User: The target is a HicA family addiction module toxin from the Parcubacteria group: MPKLPAVKPRDFIRVVIKLGFFRHHKSQGSHIAMTHPDGRRVVVAMHAGRDIPKGTLYAMIKDLNISTSEFIDLL
The starting binder is a nanobody, numbered sequentially along its chain: QVQLVESGGGLVQAGGSLRLSCAASGFISRIVTMGWYRQAPGKEREFVAAIIVAISRTYYADSVKGRFTISRDNAKNTVYLQMNSLKPEDTAVYYCAVQALESEDSIFAIIYWGQGTQVTVSS

Predicted starting complex, target first:
């Protein structure tokens, strides 16, 4: 698998917006919930200034049902 | 203020075809998704089809796969829905939706919705 760079929550959100996810509701707090037209959902914890742990990031990308290389190309 | 305008709806017999169009009244930059949703009376709005611009990928609800085709005109930022083999259960108001980034570096997107166009499929 290609090596993932450090990714912050806001960078992850920009990628999933490019994939067609959108915010389901106006959210409060540190978590942003997003939904894709095909029914996929993702929740991103917004911890300012912190990279997403690599294990968590791999799991989040897998849940998007895209390859690691696809994700990197959208950064 | 940008508005999406749907056209092409109407009354059609089962088995027939319609082609929906959706055009923006102005410029929308940083488009990421163009798509179609529908809402039948008494039901929640449901996904029909979408194009994800960045990856040139289309998605369809299972209920319309093989019968509906989404496409876009790159020159005009127009999205189309070709609806073939129409069934009474396809009767609904069809809404165009466009998702775009607020700015190049934004983590927020704006969703533009159209006012809807009625599609009625009689048996």
């Amino acid at each position: 698998m290609p090596k993932l760079p450090a990714v912050k929550p806001r960078d992850f959100i920009r990628v999933v917006i490019k994939l067609g996810f959108f915010r389901h509701h106006k959210s409060q707090g540190s978590h942003i919930a997003m939904t894709h037209p095909d029914g996929r959902r993702v929740v991103v914890a917004m911890h300012a200034g912190r990279d997403i742990p690599k294990g968590t990031l791999y799991a989040m990308i897998k849940d998007l049902n895209i390859s690691t290389s696809e994700f990197i190309d959208l950064l | 203020q940008v508005q999406l305008v749907e056209s092409g709806g109407g009354l059609v017999q089962a088995g027939g075809s319609l082609r929906l169009s959706c055009a923006a009244s102005g410029f929308i930059s940083r488009i990421v998704t163009m798509g179609w949703y529908r809402q039948a009376p008494g039901k929640e709005r449901e996904f029909v089809a979408a194009i994800i611009v960045a990856i040139s990928r289309t998605y369809y609800a299972d209920s319309v796969k093989g019968r509906f085709t989404i496409s876009r005109d790159n020159a005009k930022n127009t999205v189309y829905l070709q609806m073939n083999s129409l069934k009474p259960e396809d009767t609904a108001v069809y809404y165009c939706a466009v998702q775009a980034l607020e700015s190049e570096d934004s983590i927020f997107a704006i969703i533009y919705w159209g006012q809807g166009t009625q599609v009625t499929v009689s048996s």
What is the site like?

Expert: It combines the target's helical stretch from Arg10 to Leu19, the following loop, and residues including His36, Glu70 and Leu74. All structures and verdicts on binding here are computed, not measured. The starting binder, our initial working design, has no reliable pose.

User: Does Gln99Leu/Phe108Asp, in CDR3, bring about stronger binding?

Expert: No, predicted binding matches the working design. Leu99 does settle against target Gly20, while Asp108 forms a salt bridge with target Arg23 and touches Lys26, but these contacts bring no clear gain.

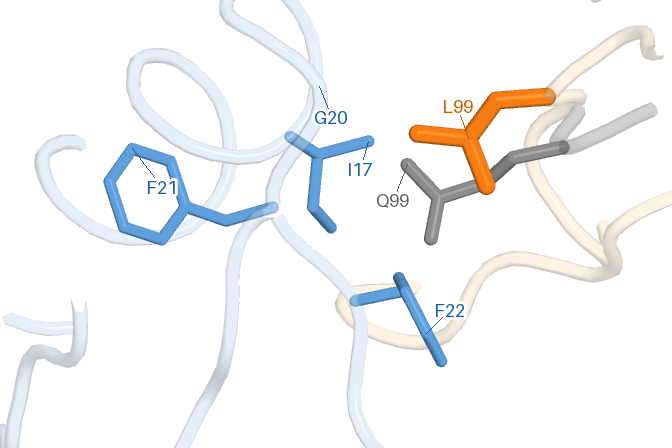
Gln99Leu near target Ile17, Gly20, Phe21 and Phe22, with the old side chain gray, the new one orange and target residues blue. Dashes in these pictures mark polar contacts in a single prediction; the text goes by what most predictions agree on, which may be fewer bonds.

User: With Ile52Tyr/Tyr59Phe/Phe108Pro, spanning CDR2 and CDR3, is binding tightened or loosened?

Expert: Loosened, by the look of the prediction. Neither design docks convincingly, so contacts cannot explain why.

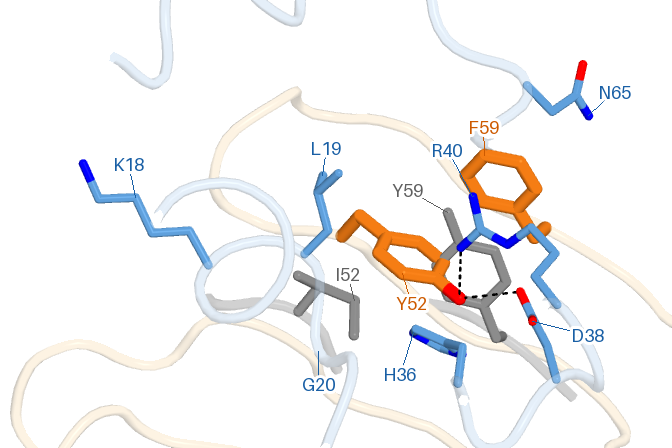
Ile52Tyr/Tyr59Phe near target Leu19, His36 and Arg40.

User: Were the binder to carry Ala54Pro/Leu101Gly, in CDR2 and CDR3, how would it fare?

Expert: Likely on par with the working design. Restricting one backbone and freeing the other still leaves the placement uncertain.

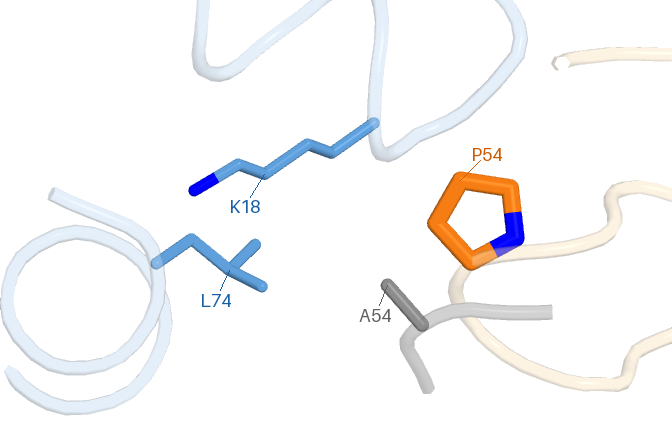
Ala54Pro near target Lys18 and Leu74.

User: How would you describe the impact of Ile107Arg/Phe108Val, in CDR3?

Expert: Negative, most likely. No dependable pose emerges, though the added positive charge might suit this arginine-rich surface poorly.

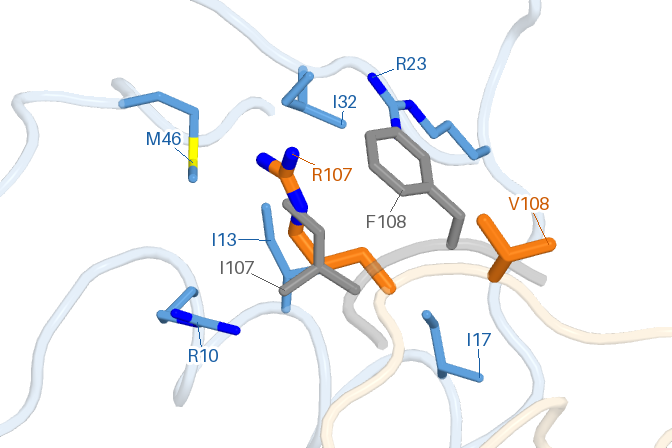
Ile107Arg/Phe108Val near target Arg10, Ile13 and Arg23.

User: Does Val32Thr/Leu101Phe, in CDR1 and CDR3, strengthen binding?

Expert: Yes, far stronger binding is predicted, and this becomes the working design. In a now well-defined pose, Thr32 hydrogen-bonds to the backbone of target Ile17 and rests against Ile17 and Lys18. Phe101 lies on target Arg14, Ile17 and Lys18. Threonine offers a hydroxyl at about valine's size, and a flat ring plausibly suits the long carbon stems of arginine and lysine. Their separate contributions are unknown.

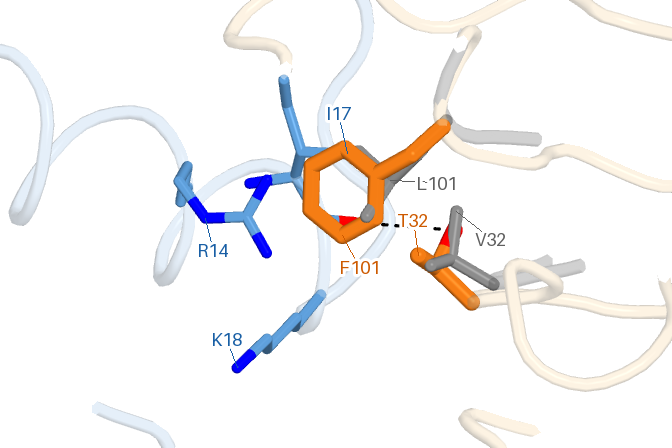
Val32Thr/Leu101Phe near target Arg14, Ile17 and Lys18.

User: Binder Thr33 grazes target Ile17, Lys18 and Gly20, Ile55 grazes Leu19 and Leu74, and Tyr59 touches His36 and hydrogen-bonds to Arg40. Does Thr33His/Ile55Tyr/Tyr59Arg tighten or loosen binding?

Expert: It loosens predicted binding greatly, and the pose dissolves. The new rings may crowd the interface, or Arg59 may repel target Arg40.

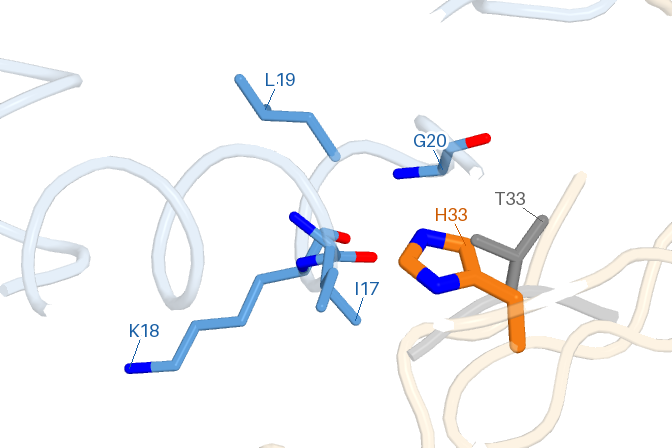
Thr33His near target Ile17, Lys18, Leu19 and Gly20.

User: Binder Thr32 and Phe101 share the target's Ile17 and Lys18. How would Thr32Tyr/Phe101Leu fare?

Expert: Likely far worse than the working design, with no reliable pose. Tyrosine may be too long to reproduce threonine's backbone bond, and leucine lacks the broad ring face.

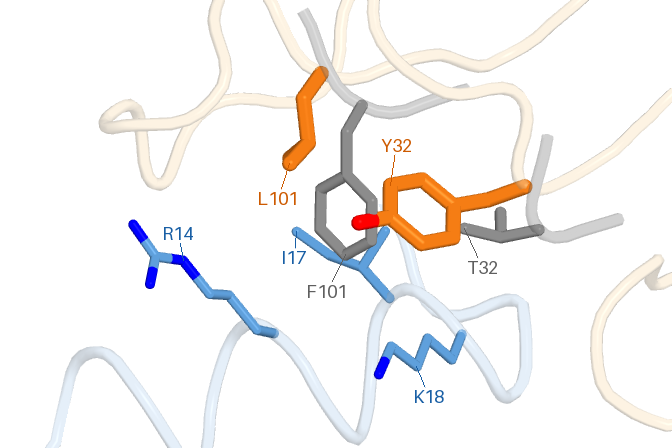
Thr32Tyr/Phe101Leu near target Arg14, Ile17 and Lys18.

User: Binder Thr33 makes only glancing contact, while Ile107 sits on target Arg10 and Ile13 and bonds through its backbone to Arg23. What is the impact of Thr33Ser/Ile107Leu?

Expert: Negative, most likely. Ser33 brushes only target Gly20. Leu107 keeps the old contacts and adds target Arg14, and binder Gln99 gains contact with Gly20. The contacts don't explain the decline, though both substitutions remove branching next to the backbone, which may help shape the binder.

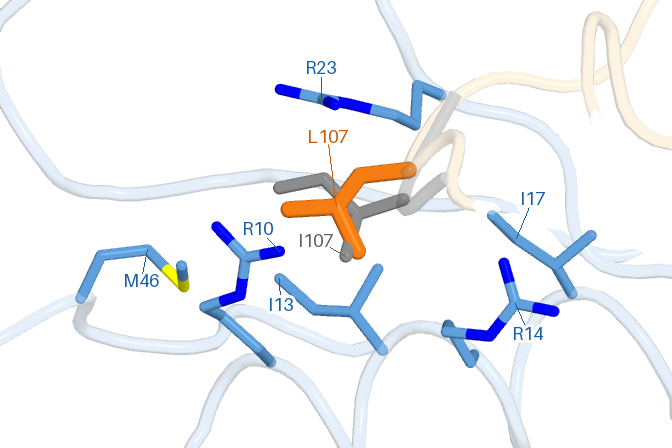
Ile107Leu near target Arg10, Ile13, Arg14 and Arg23.

User: Binder Ile52 rests on target Leu19, and Phe108 on Arg23. Does Ile52Arg/Phe108Trp bring stronger binding?

Expert: No, predicted binding weakens sharply and the placement becomes uncertain. A charge against hydrophobic Leu19 is one plausible cause, and tryptophan's bulk another.

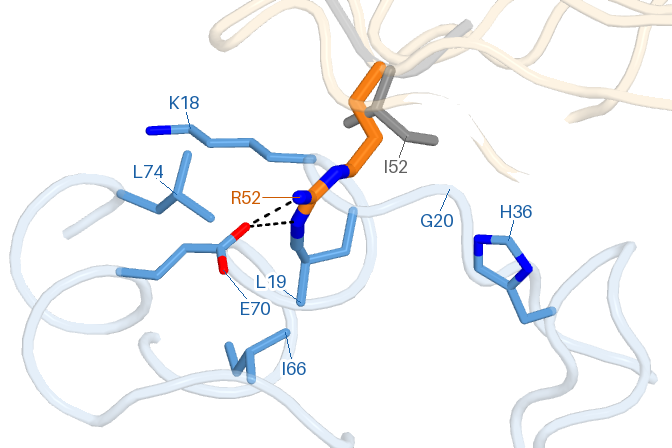
Ile52Arg near target Lys18, Leu19 and His36.

User: Binder Phe101 covers the target helix, and Asp105 holds target Arg10 by a salt bridge and a backbone hydrogen bond. Is binding tighter or looser with Phe101Ile/Asp105Ser?

Expert: Much looser, by the look of the prediction, with no settled pose. The variant gives up both a ring and a complementary charge, so either could matter.

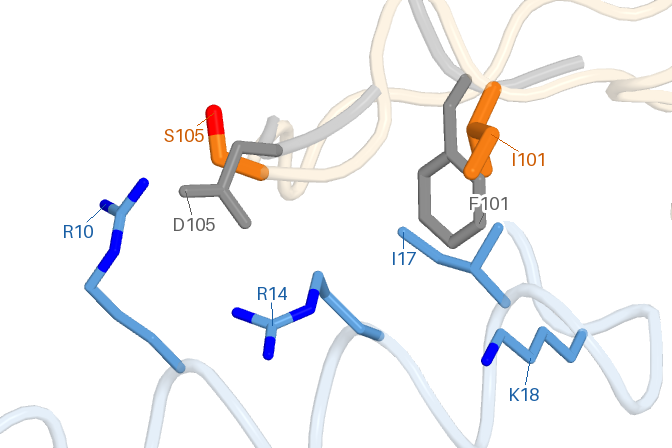
Phe101Ile/Asp105Ser near target Arg10, Arg14, Ile17 and Lys18.

User: Binder Ile52 touches target Leu19, and Glu104's backbone hydrogen-bonds to Arg14. How would Ile52Leu/Glu104Pro fare?

Expert: Likely better, and it becomes the working design. Leu52 and Pro104 keep those same contacts, while binder Tyr59 loses its bond to target Arg40, so the contacts don't account for the gain. Proline may stiffen CDR3 in a useful shape, or leucine may fit Leu19 more comfortably.

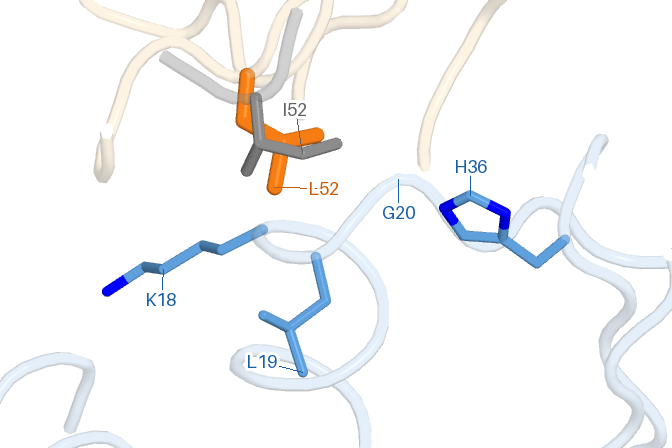
Ile52Leu near target Lys18, Leu19, Gly20 and His36.

User: Binder Asp105 pairs with target Arg10, and Ile107 lies against Arg10 and Ile13. How would you describe the impact of Asp105Tyr/Ile107Pro?

Expert: Negligible, most likely, so the working design stays. Tyr105 loses the salt bridge but keeps the backbone bond, and Pro107 retains the packing. Binder Gln99 trades its hydrogen bond to target Ile17 for packing, and Phe108 leaves target Lys26. The salt bridge seems dispensable here, which casts suspicion on the missing ring in Phe101Ile/Asp105Ser.

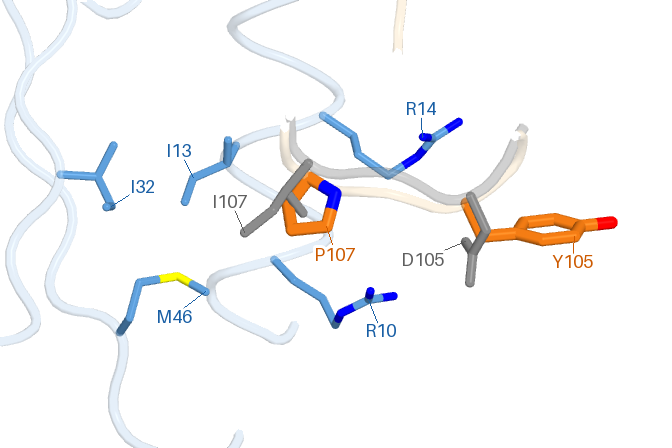
Asp105Tyr/Ile107Pro near target Arg10, Ile13 and Arg14.

User: Binder Gln99 hydrogen-bonds to the backbone of target Ile17 and Phe21, and Phe108 lies on Arg23 and Lys26. Does Gln99Lys/Phe108Ile strengthen binding?

Expert: No, predicted binding weakens. Lys99 only skims target Phe21 and Phe22, and Ile108 hardly reaches Arg23. Elsewhere, binder Phe47, Arg57 and Ala109 lose their respective contacts with target Pro37, Glu70 and Ile17. Giving up local contacts without good replacements may unsettle the wider interface.

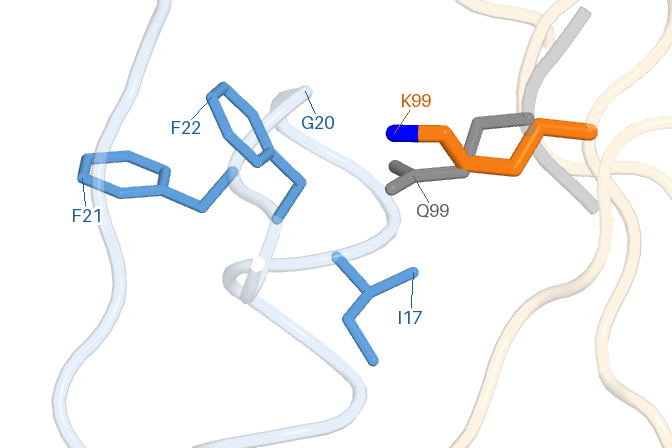
Gln99Lys near target Ile17, Gly20, Phe21 and Phe22.

User: Binder Phe101 packs against target Arg14, Ile17 and Lys18, and Ser106's backbone bonds to Arg14. Does Phe101Glu/Ser106Gln tighten or loosen binding?

Expert: It loosens it drastically in the prediction, leaving no trustworthy pose. Despite the positive neighbors, glutamate probably cannot replace a ring covering Ile17. The longer Gln106 may also disturb the loop.

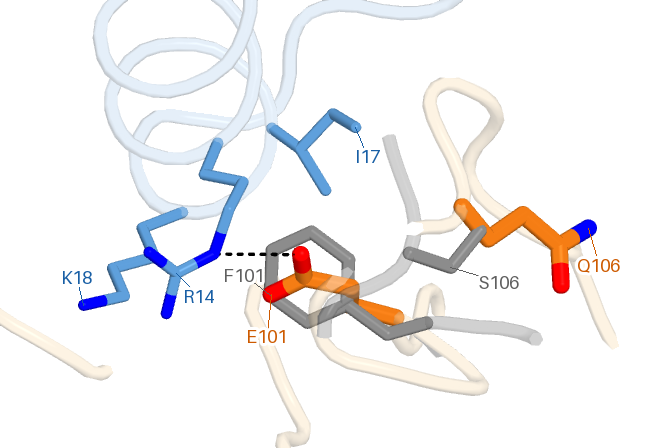
Phe101Glu/Ser106Gln near target Arg14, Ile17 and Lys18.

User: Binder Thr32 and Phe101 both still touch target Ile17 and Lys18. How would the binder fare with Thr32Val/Phe101Leu, restoring the starting residues?

Expert: Likely far worse, and it no longer docks convincingly. Leu52 and Pro104 apparently cannot compensate. Every variant that gives up Phe101 loses the pose, although each carries a second substitution.

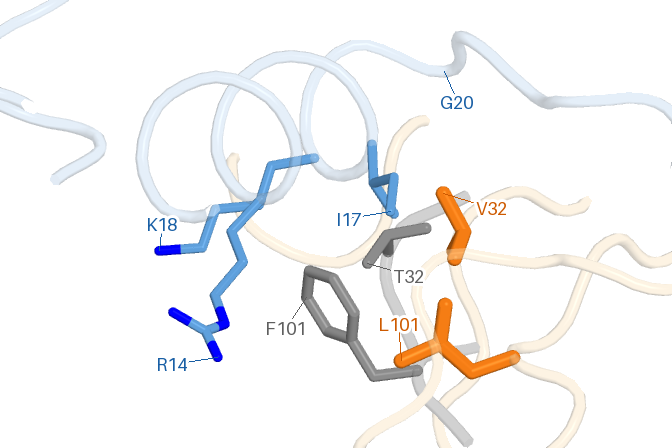
Thr32Val/Phe101Leu near target Arg14, Ile17, Lys18 and Gly20.

User: Binder Gln99 bonds to the target backbone, Phe108 rests on target Arg23 and Lys26, and Ile111 just brushes Phe22. What is the impact of Gln99Leu/Phe108Glu/Ile111Tyr?

Expert: Positive, most likely, and this becomes the working design. Leu99 swaps hydrogen bonds for packing on target Gly20 and Phe22, Tyr111 also leans on Phe22, and Glu108 forms a salt bridge with Lys26. Binder Thr32 regains its bond to the Ile17 backbone. Covering an aromatic residue and pairing a charge could both help. The similar Gln99Leu/Phe108Asp shows no predicted gain in the starting binder, so the benefit may depend on Tyr111 or the other substitutions.

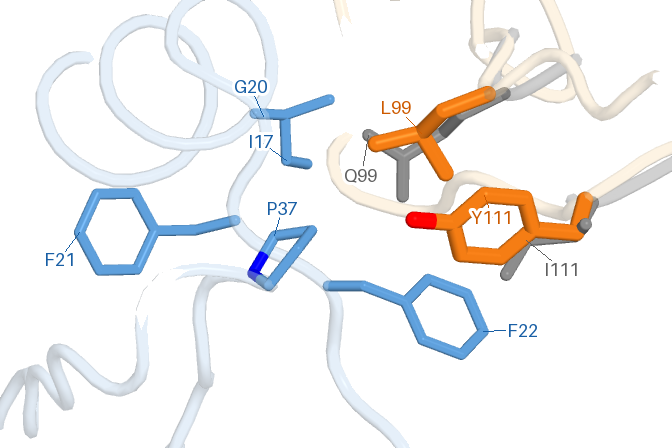
Gln99Leu/Ile111Tyr near target Gly20, Phe21 and Phe22.

User: Binder Ile28, in CDR1, has no lasting target contact. Arg57, in CDR2, forms a salt bridge with target Glu70 and hydrogen-bonds to Asn65's backbone. Does Ile28Thr/Arg57Phe bring stronger binding?

Expert: No, predicted binding weakens greatly, and no clear pose remains. Phenylalanine can make neither polar interaction, which is the likelier cause, though Thr28 could alter CDR1's shape.

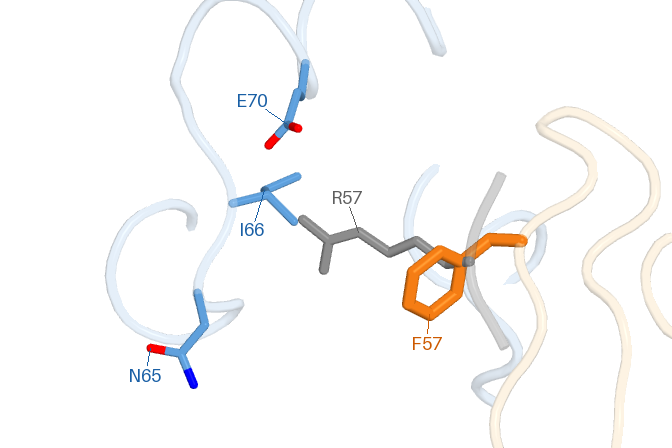
Ile28Thr/Arg57Phe is represented by Arg57Phe, near target Asn65, Ile66 and Glu70.

User: Which design is best overall?

Expert: The one carrying Val32Thr/Ile52Leu/Gln99Leu/Leu101Phe/Glu104Pro/Phe108Glu/Ile111Tyr, with a well-defined interface and far better predicted binding than the start: QVQLVESGGGLVQAGGSLRLSCAASGFISRITTMGWYRQAPGKEREFVAAILVAISRTYYADSVKGRFTISRDNAKNTVYLQMNSLKPEDTAVYYCAVLAFESPDSIEAIYYWGQGTQVTVSS

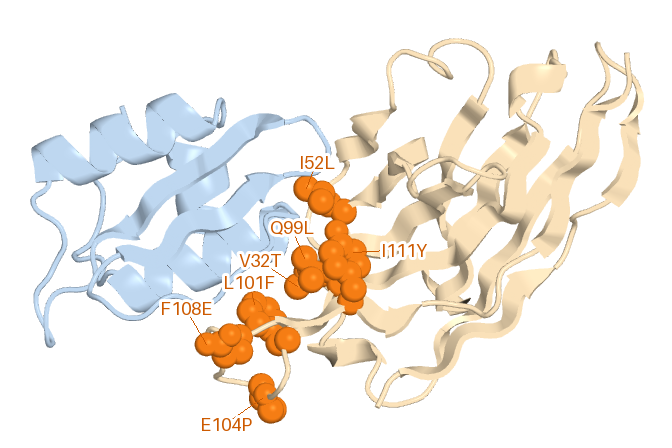
The final complex, with the target pale blue, the binder pale orange and side chains that differ from the start as orange spheres.

User: What does this target want from a binder?

Expert: The predictions chiefly favor an aromatic ring at binder position 101 over target Arg14, Ile17 and Lys18, alongside a small hydroxyl-bearing residue at 32. Binder residues 104 to 106 hold target Arg10 and Arg14 through backbone bonds, with proline fitting at 104 and the charge at 105 apparently optional.

They also favor nonpolar packing, with binder Leu52 on target Leu19, Ile107 on Ile13, and Leu99 and Tyr111 on Phe22. Opposite charges complete the interface: binder Arg57 with target Glu70, and Glu108 with Lys26.

They disfavor variants that replace Phe101 or Arg57, put large rings at binder positions 32, 33 or 55, or add positive charge at 52, 59, 99 or 107. Since the substitutions all come in groups, each single-position preference remains an inference.